Client: The site centres on a phenylalanine in one of the target's helices. What surrounds it?

Consultant: Prolines, aliphatic side chains and several lysines. The target is a DUF5615 domain-containing protein from Runella, and the binder is a nanobody. All structures and outcomes here are computed, with no experiment behind them.

Client: These are the sequences, numbered sequentially along each chain rather than by an antibody scheme.

Target: MKFLIDAQLPPALKFVFSSRGYEACHTLDLPFKNDTPDQEIVALAEREGYIVITKDKDFYNSFVLKHQPEKLILVRVGNIRIKDLKAIFENNFDKLLHLLNHKDLVIVGIDKIEIHI

Starting nanobody: QVQLVEYGGGSVQAGGYLRLSCVASGSTFSDMDMGWYRQAPGKERELVASIFEDYPPDYADSVKGRFTISRDNAKNTVYLQMNSLKPEDTAVYYCAAQPDDPDYKYYWGQGTQVTVSS

Co-folded model of the target and the binder:
Amino acid sequence: MKFLIDAQLPPALKFVFSSRGYEACHTLDLPFKNDTPDQEIVALAEREGYIVITKDKDFYNSFVLKHQPEKLILVRVGNIRIKDLKAIFENNFDKLLHLLNHKDLVIVGIDKIEIHI
Amino acid sequence: QVQLVEYGGGSVQAGGYLRLSCVASGSTFSDMDMGWYRQAPGKERELVASIFEDYPPDYADSVKGRFTISRDNAKNTVYLQMNSLKPEDTAVYYCAAQPDDPDYKYYWGQGTQVTVSS
Repeated sequence: MKFLIDAQLPPALKFVFSSRGYEACHTLDLPFKNDTPDQEIVALAEREGYIVITKDKDFYNSFVLKHQPEKLILVRVGNIRIKDLKAIFENNFDKLLHLLNHKDLVIVGIDKIEIHI
Repeated sequence: QVQLVEYGGGSVQAGGYLRLSCVASGSTFSDMDMGWYRQAPGKERELVASIFEDYPPDYADSVKGRFTISRDNAKNTVYLQMNSLKPEDTAVYYCAAQPDDPDYKYYWGQGTQVTVSS
């Protein structure tokens, strides 16, 4: 599993994944940085096999209508500190990976992880 | 507000070494995601190394084994030790930081030039 973190989420989130041995990058690490258009992010994810992690409802809409990107983590936590966002992913990491083996959409909230498909 | 100042850039021959430092002010240093990025002439800016809390640092493949990122929280400073320098390492090196704030704002230094001559 490989992870691509969208510009609306902090680059520090990649360390939660990389500390567990998973490849993770952030759009800041890409040539066009955080100005990378959504369609370019989807194209990269499809070509390289990235699971997209985003707060952006436009990715959710594209997933529902076109199943693009193929796998999506939608983060619905609002404006929280990076350490609190990190803690949500750390505390639920094994559940998240288990779900991603069987599901194409996972929704991460403050109190729980939800599945839409 | 975070302010970042880079030091330690310069010219060196291939095979040489340099140590960059970046002094941060304006926020809790130990909670920051800190990193070094570089931009060579005619190329896009790229990640060199980043460090966050006690996680293992992240390195670009092109610098693994040659560069080491570290930080000293008492001095509010992040370092980049650059060994076995190559002409391809010639670039402007930028320090970058993101404090633990909900707005996720990312701060950049002015950059420091590193030139590696063959």

The first mutant changes the binder's Asp31 to Trp and Asp100 to Gln. What do those aspartates touch?

Consultant: Asp31 in CDR1 forms a salt bridge with target Lys83. Asp100 in CDR3 pairs with target Arg81 and hydrogen-bonds to the backbone of Ile82 and Lys83. Predicted binding is greatly reduced, with no reliable pose. Removing two acids beside a basic patch may explain it.

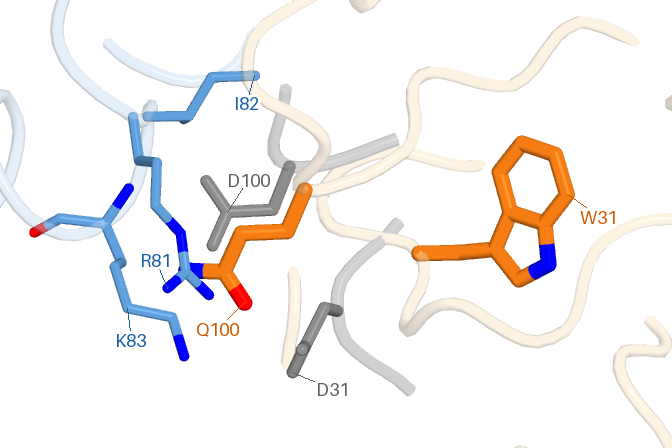
Asp31 to Trp and Asp100 to Gln, overlaid on the earlier pose near Arg81, Ile82 and Lys83, with old side chains gray, new ones orange and target residues blue. The close-ups each come from a single predicted structure, whose polar contacts are dashed; the description keeps to bonds found in a majority of the models.

Client: What about Asp31 to Glu, Asp100 to Asn and Pro102 to Leu?

Consultant: Besides those aspartates, this replaces a CDR3 proline resting on target Asn79, Ile80 and Arg81. The mutant ranks far worse. Its placement is too uncertain to single out a cause.

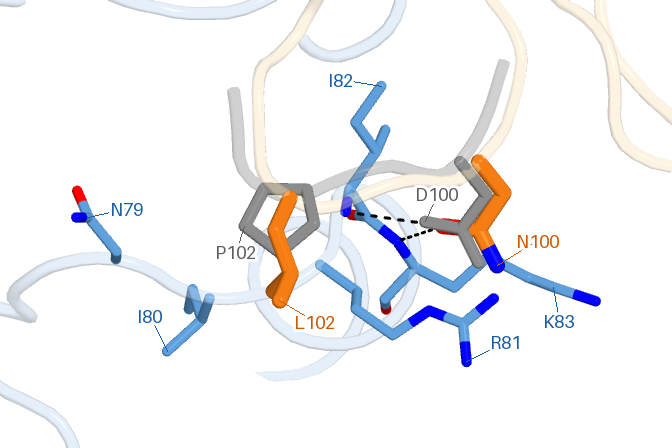
Asp100 to Asn and Pro102 to Leu beside target Asn79 through Lys83.

Client: And in CDR2, Phe52 to Leu, Pro56 to Ala and Asp58 to Glu?

Consultant: Phe52 lies against target Ala12 and Phe15, Pro56 grazes Phe15, and Asp58 touches Phe15 and pairs with Lys14. The predicted effect is strongly negative, leaving no dependable pose. Leucine may cover the helix less well than a ring.

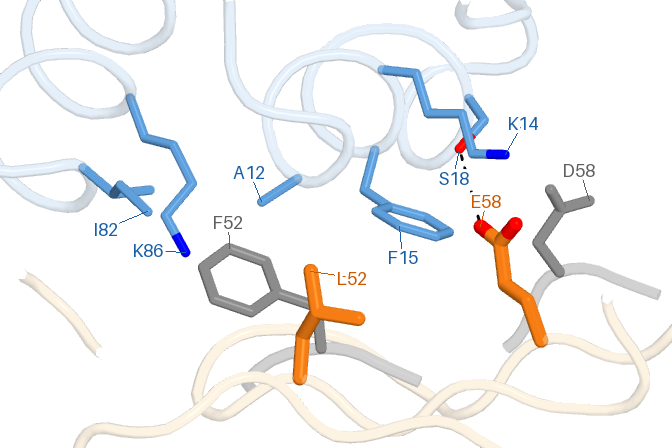
Phe52 to Leu and Asp58 to Glu near target Ala12, Lys14 and Phe15.

Client: Tyr55 to His with Pro102 to Met?

Consultant: Tyr55 in CDR2 covers target Phe15, Val16, Ser19 and Lys86 and hydrogen-bonds to Glu90, while Pro102 meets the Arg81 loop. This is expected to be a much weaker binder, without a trustworthy pose. Histidine's smaller, more polar ring could contribute.

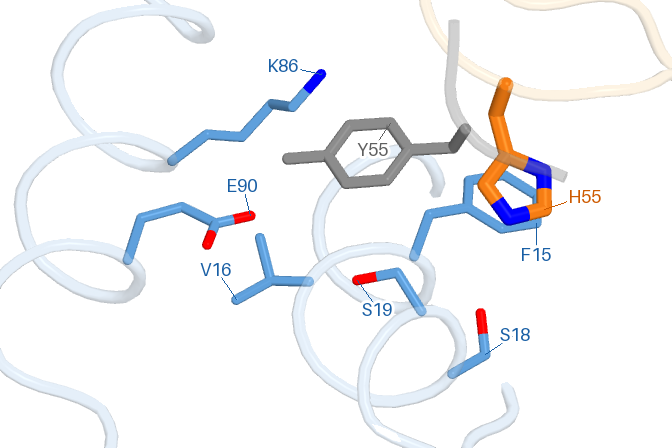
Tyr55 to His among target Phe15, Val16, Ser19, Lys86 and Glu90.

Client: How does Asp58 to Ala with Tyr104 to Phe fare?

Consultant: Asp58 pairs with target Lys14 but also sits near the like-charged Asp29. Tyr104 in CDR3 contacts target Leu9, Pro10 and Ile82 and hydrogen-bonds to the Ile80 backbone. Predicted binding is improved, so this becomes the parent sequence. Ala58 still touches Phe15, and Phe104 keeps the packing without the hydrogen bond. Relief of charge repulsion may help, though neither substitution is isolated.

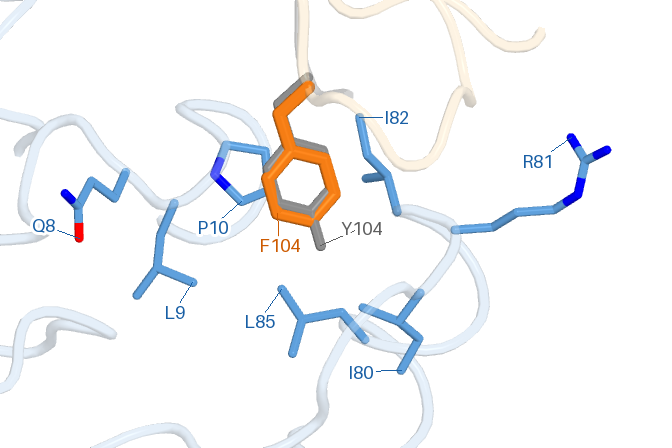
Tyr104 to Phe near target Leu9, Pro10, Ile80 and Ile82.

Client: From there, Ala58 to Tyr, Gln98 to Trp and Pro102 to Leu?

Consultant: Ala58 touches target Phe15, Gln98 in CDR3 lies on Pro10 and Ile82, and Pro102 borders Arg81. The set is predicted to be very harmful. No convincing pose emerges, possibly because the larger side chains crowd the interface.

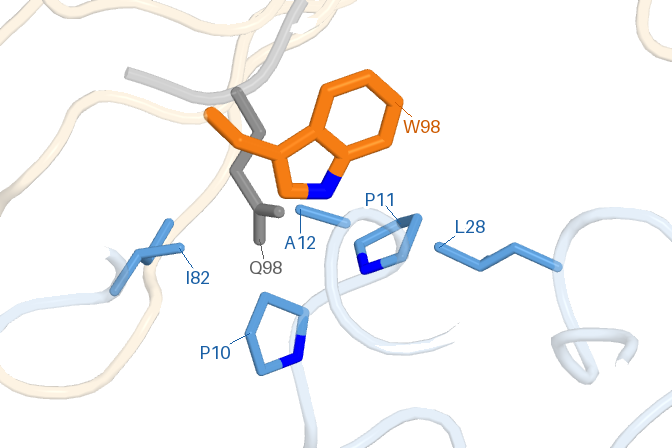
Gln98 to Trp near target Pro10, Pro11 and Ile82.

Client: Ala58 to Phe with Gln98 to Val, then?

Consultant: These again replace contacts with target Phe15, Pro10 and Ile82. The mutant ranks far worse and has no settled pose. A ring may not fit at 58, or branched valine may suit 98 poorly.

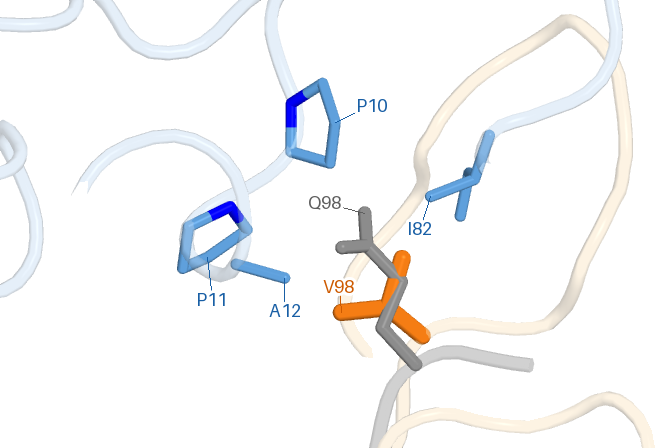
Gln98 to Val near target Pro10, Ala12 and Ile82.

Client: What happens with Ser50 to Thr and Tyr55 to Phe?

Consultant: Ser50 in CDR2 hydrogen-bonds to target Lys14, and Tyr55 to Glu90. Predicted binding is sharply reduced, and the pose becomes unreliable. Phenylalanine lacks the hydroxyl and threonine adds a methyl, but their shares cannot be separated.

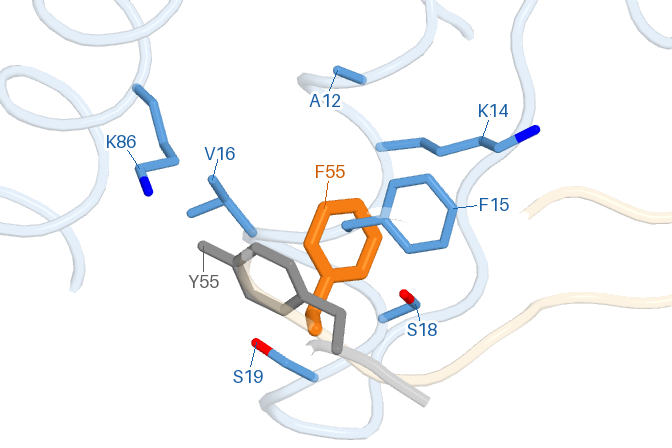
Tyr55 to Phe, overlaid on the earlier pose near target Phe15, Ser19 and Lys86.

Client: Next is Asp33 to Glu, Pro102 to Gly and Phe104 to Ser.

Consultant: Asp33 in CDR1 touches target Ala12 and hydrogen-bonds to its backbone. Pro102 and Phe104 cover the stretch around target Ile80, with Phe104 also reaching Leu9 and Pro10. The predicted effect is positive, and all three enter the parent sequence. Glu33 stays on Ala12, Gly102 only brushes Arg81, and Ser104 makes no lasting contact. Those losses don't explain the gain, though a more flexible loop might let Asp100 settle, since it regains its salt bridge to Arg81.

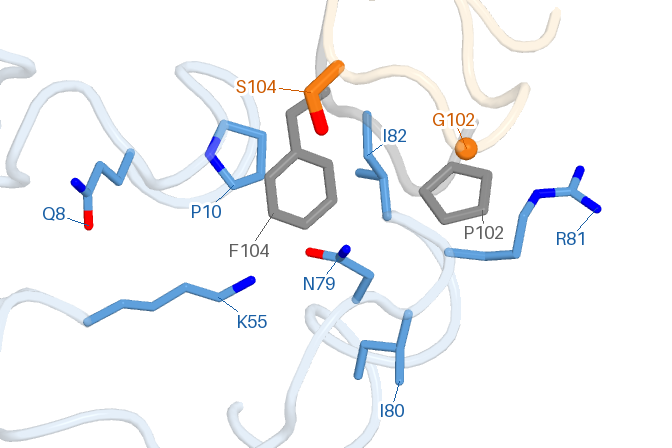
Pro102 to Gly and Phe104 to Ser near target Pro10, Ile80, Arg81 and Ile82.

Client: Pro57 to Ala with Asp100 to Asn?

Consultant: Pro57 in CDR2 hardly meets target Phe15, whereas Asp100 holds Arg81 and the backbone of Ile82 and Lys83. The mutant is expected to be a far weaker binder, with no credible pose. Lost charge or a looser CDR2 could be responsible.

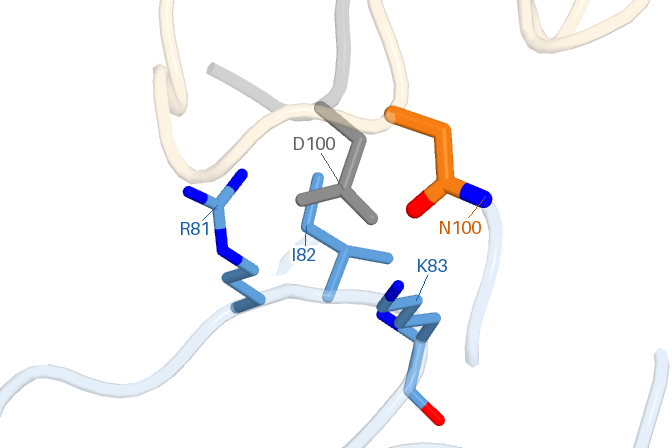
Asp100 to Asn beside target Arg81, Ile82 and Lys83.

Client: And Phe52 to Leu, Tyr55 to Ile and Pro57 to Leu?

Consultant: All three border target Phe15, the proline only lightly. Together they are predicted to be very harmful, and the binder cannot be placed with confidence. Aliphatic side chains may be poor substitutes for the flat rings.

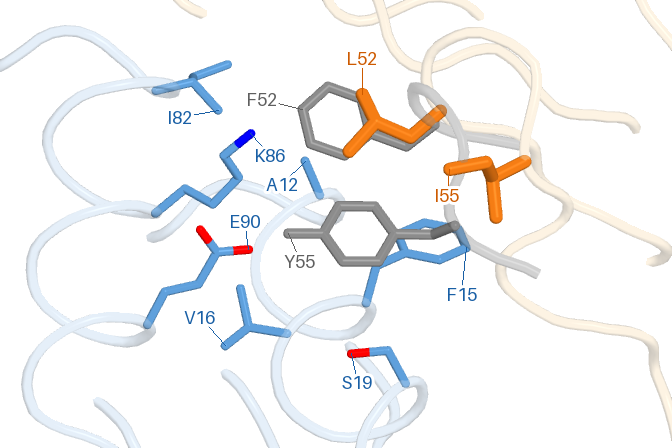
Phe52 to Leu and Tyr55 to Ile, overlaid on the earlier pose near target Ala12, Phe15 and Lys86.

Client: What of Glu33 to Tyr with Ser104 to Tyr?

Consultant: Glu33 touches only target Ala12, and Ser104 has no steady partner. This mutant ranks better and becomes the parent sequence. Tyr33 spans target Pro11, Ala12 and Phe15, while Tyr104 lies on Pro10 and Ile82 and restores the Ile80 backbone hydrogen bond. Both plausibly bury nonpolar surface, even as Asp100 loses its salt bridge.

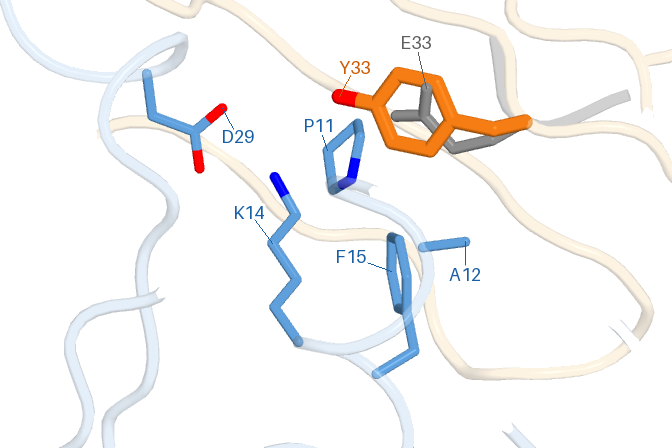
Glu33 to Tyr near target Pro11, Ala12 and Phe15.

Client: Asp100 to Gly with Tyr106 to Glu?

Consultant: Asp100 bonds to the target backbone at Ile82 and Lys83, and Tyr106 in CDR3 rests on Pro11 and Leu28. Predicted binding is heavily reduced. Gly100 has just a backbone hydrogen bond to Ile82, and Glu106 bonds to target Asn34 instead of covering the nonpolar patch. Both losses probably matter.

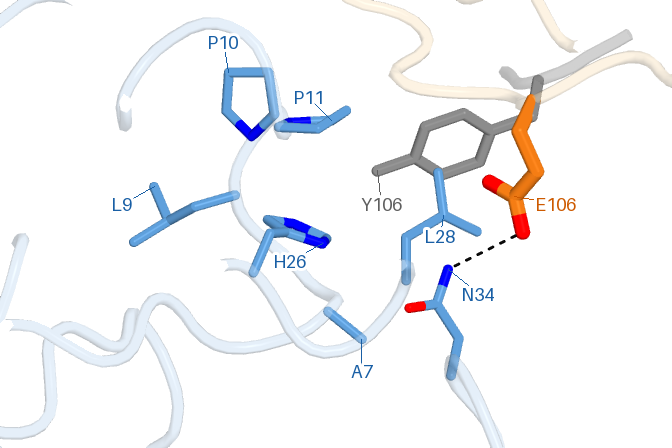
Tyr106 to Glu near target Pro11, Leu28 and Asn34.

Client: How about Asp100 to Ser with Tyr104 to Phe?

Consultant: Both original side chains hydrogen-bond to the target backbone between Ile80 and Lys83. The predicted effect is strongly negative. Ser100 scarcely reaches the target, and Phe104 keeps its packing but loses the bond. Since Phe104 appeared in an earlier improvement, Ser100 is the likelier cause.

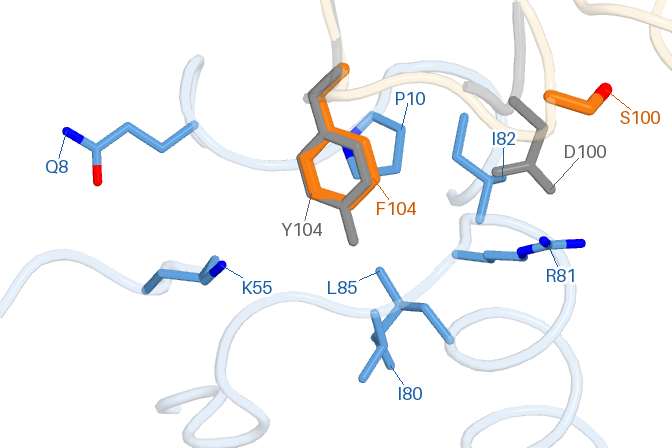
Asp100 to Ser and Tyr104 to Phe near target Pro10, Ile80, Arg81 and Ile82.

Client: Tyr55 to Phe with Pro99 to Ala?

Consultant: Tyr55 bonds to target Glu90, and Pro99 in CDR3 skims Ile82. The mutant ranks worse. Phe55 retains contact with Phe15, Ser19 and Lys86 but not Glu90, and Ala99 still skims Ile82. The missing hydroxyl or a less rigid CDR3 may account for it.

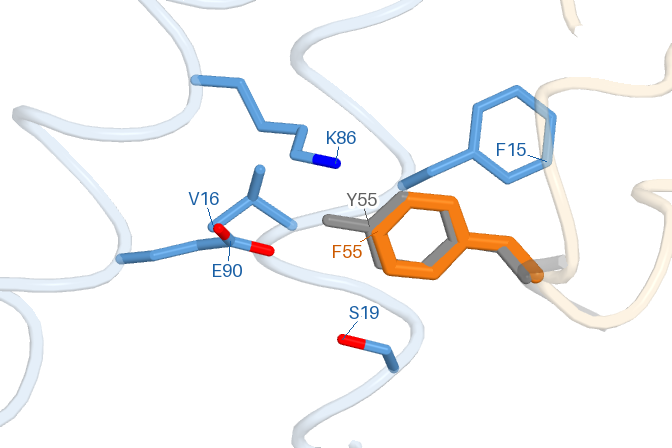
Tyr55 to Phe beside target Phe15, Ser19, Lys86 and Glu90.

Client: Tyr55 to Asn, Asp100 to Asn and Tyr106 to Phe?

Consultant: These sit against target Phe15 and Lys86, the Ile82 backbone, and Pro11 and Leu28, respectively. The result is expected to be a weaker binder. Asn55 touches only Phe15, Asn100 keeps the Ile82 and Lys83 hydrogen bonds but leaves Arg81, and Phe106 packs as before. The shrinking contacts at 55 and 100 are the probable cost.

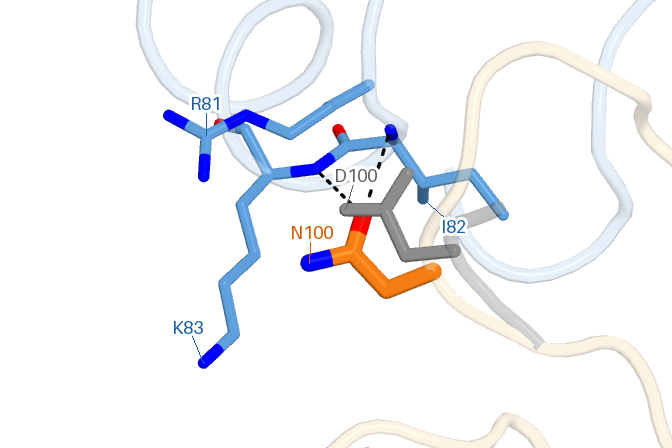
Asp100 to Asn next to target Arg81, Ile82 and Lys83.

Client: And Tyr55 to Phe with Tyr106 to Trp?

Consultant: Tyr55 supplies the bond to target Glu90, and Tyr106 covers Pro11 and Leu28. Predicted binding is essentially unchanged, so the parent sequence stays. Both new rings keep their packing partners. The Glu90 bond thus seems dispensable here, unless tryptophan offsets its loss.

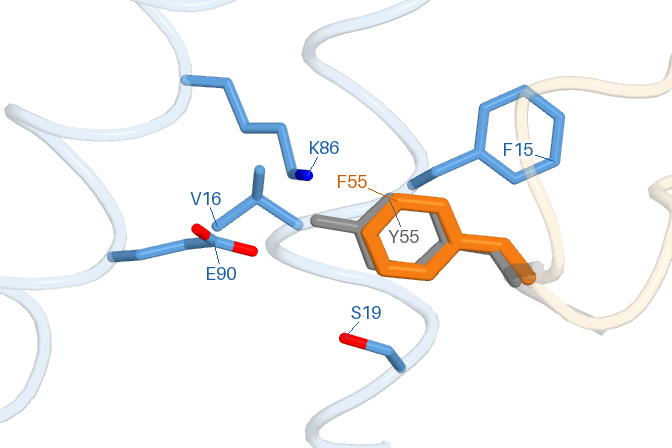
Tyr55 to Phe near target Phe15, Lys86 and Glu90.

Client: Which design comes out best overall?

Consultant: The one carrying Asp33 to Tyr, Asp58 to Ala and Pro102 to Gly, with Tyr104 restored. It ranks far better than the start, and its predicted interface is confident.

Final nanobody: QVQLVEYGGGSVQAGGYLRLSCVASGSTFSDMYMGWYRQAPGKERELVASIFEDYPPAYADSVKGRFTISRDNAKNTVYLQMNSLKPEDTAVYYCAAQPDDGDYKYYWGQGTQVTVSS

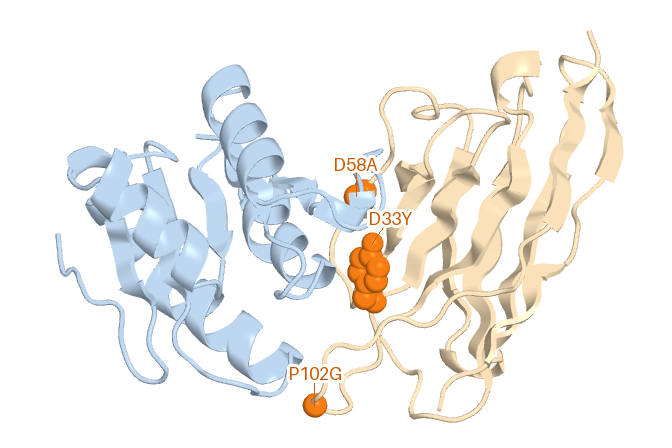
The final complex, with the target pale blue, the binder pale orange and side chains that differ from the start as orange spheres.

Client: So what does this target want from a binder?

Consultant: The predictions favor aromatic rings over its nonpolar surface: binder Tyr33, Phe52 and Tyr55 around target Phe15, Tyr104 on Pro10 and Ile82, and Tyr106 on Pro11 and Leu28. They also favor Asp100 against the backbone of Ile82 and Lys83, and small residues at 58 and 102. The best model retains binder Ser50 at target Lys14, Glu53 at Lys86, Gln98 at Pro10, and framework contacts along Leu28 to Lys33.

Avoid replacing Asp100, losing the rings at 52, 55 or 106, or adding bulk at 58, since every mutant doing so ranks worse. Substitutions always come in groups here, so these individual preferences remain inferences.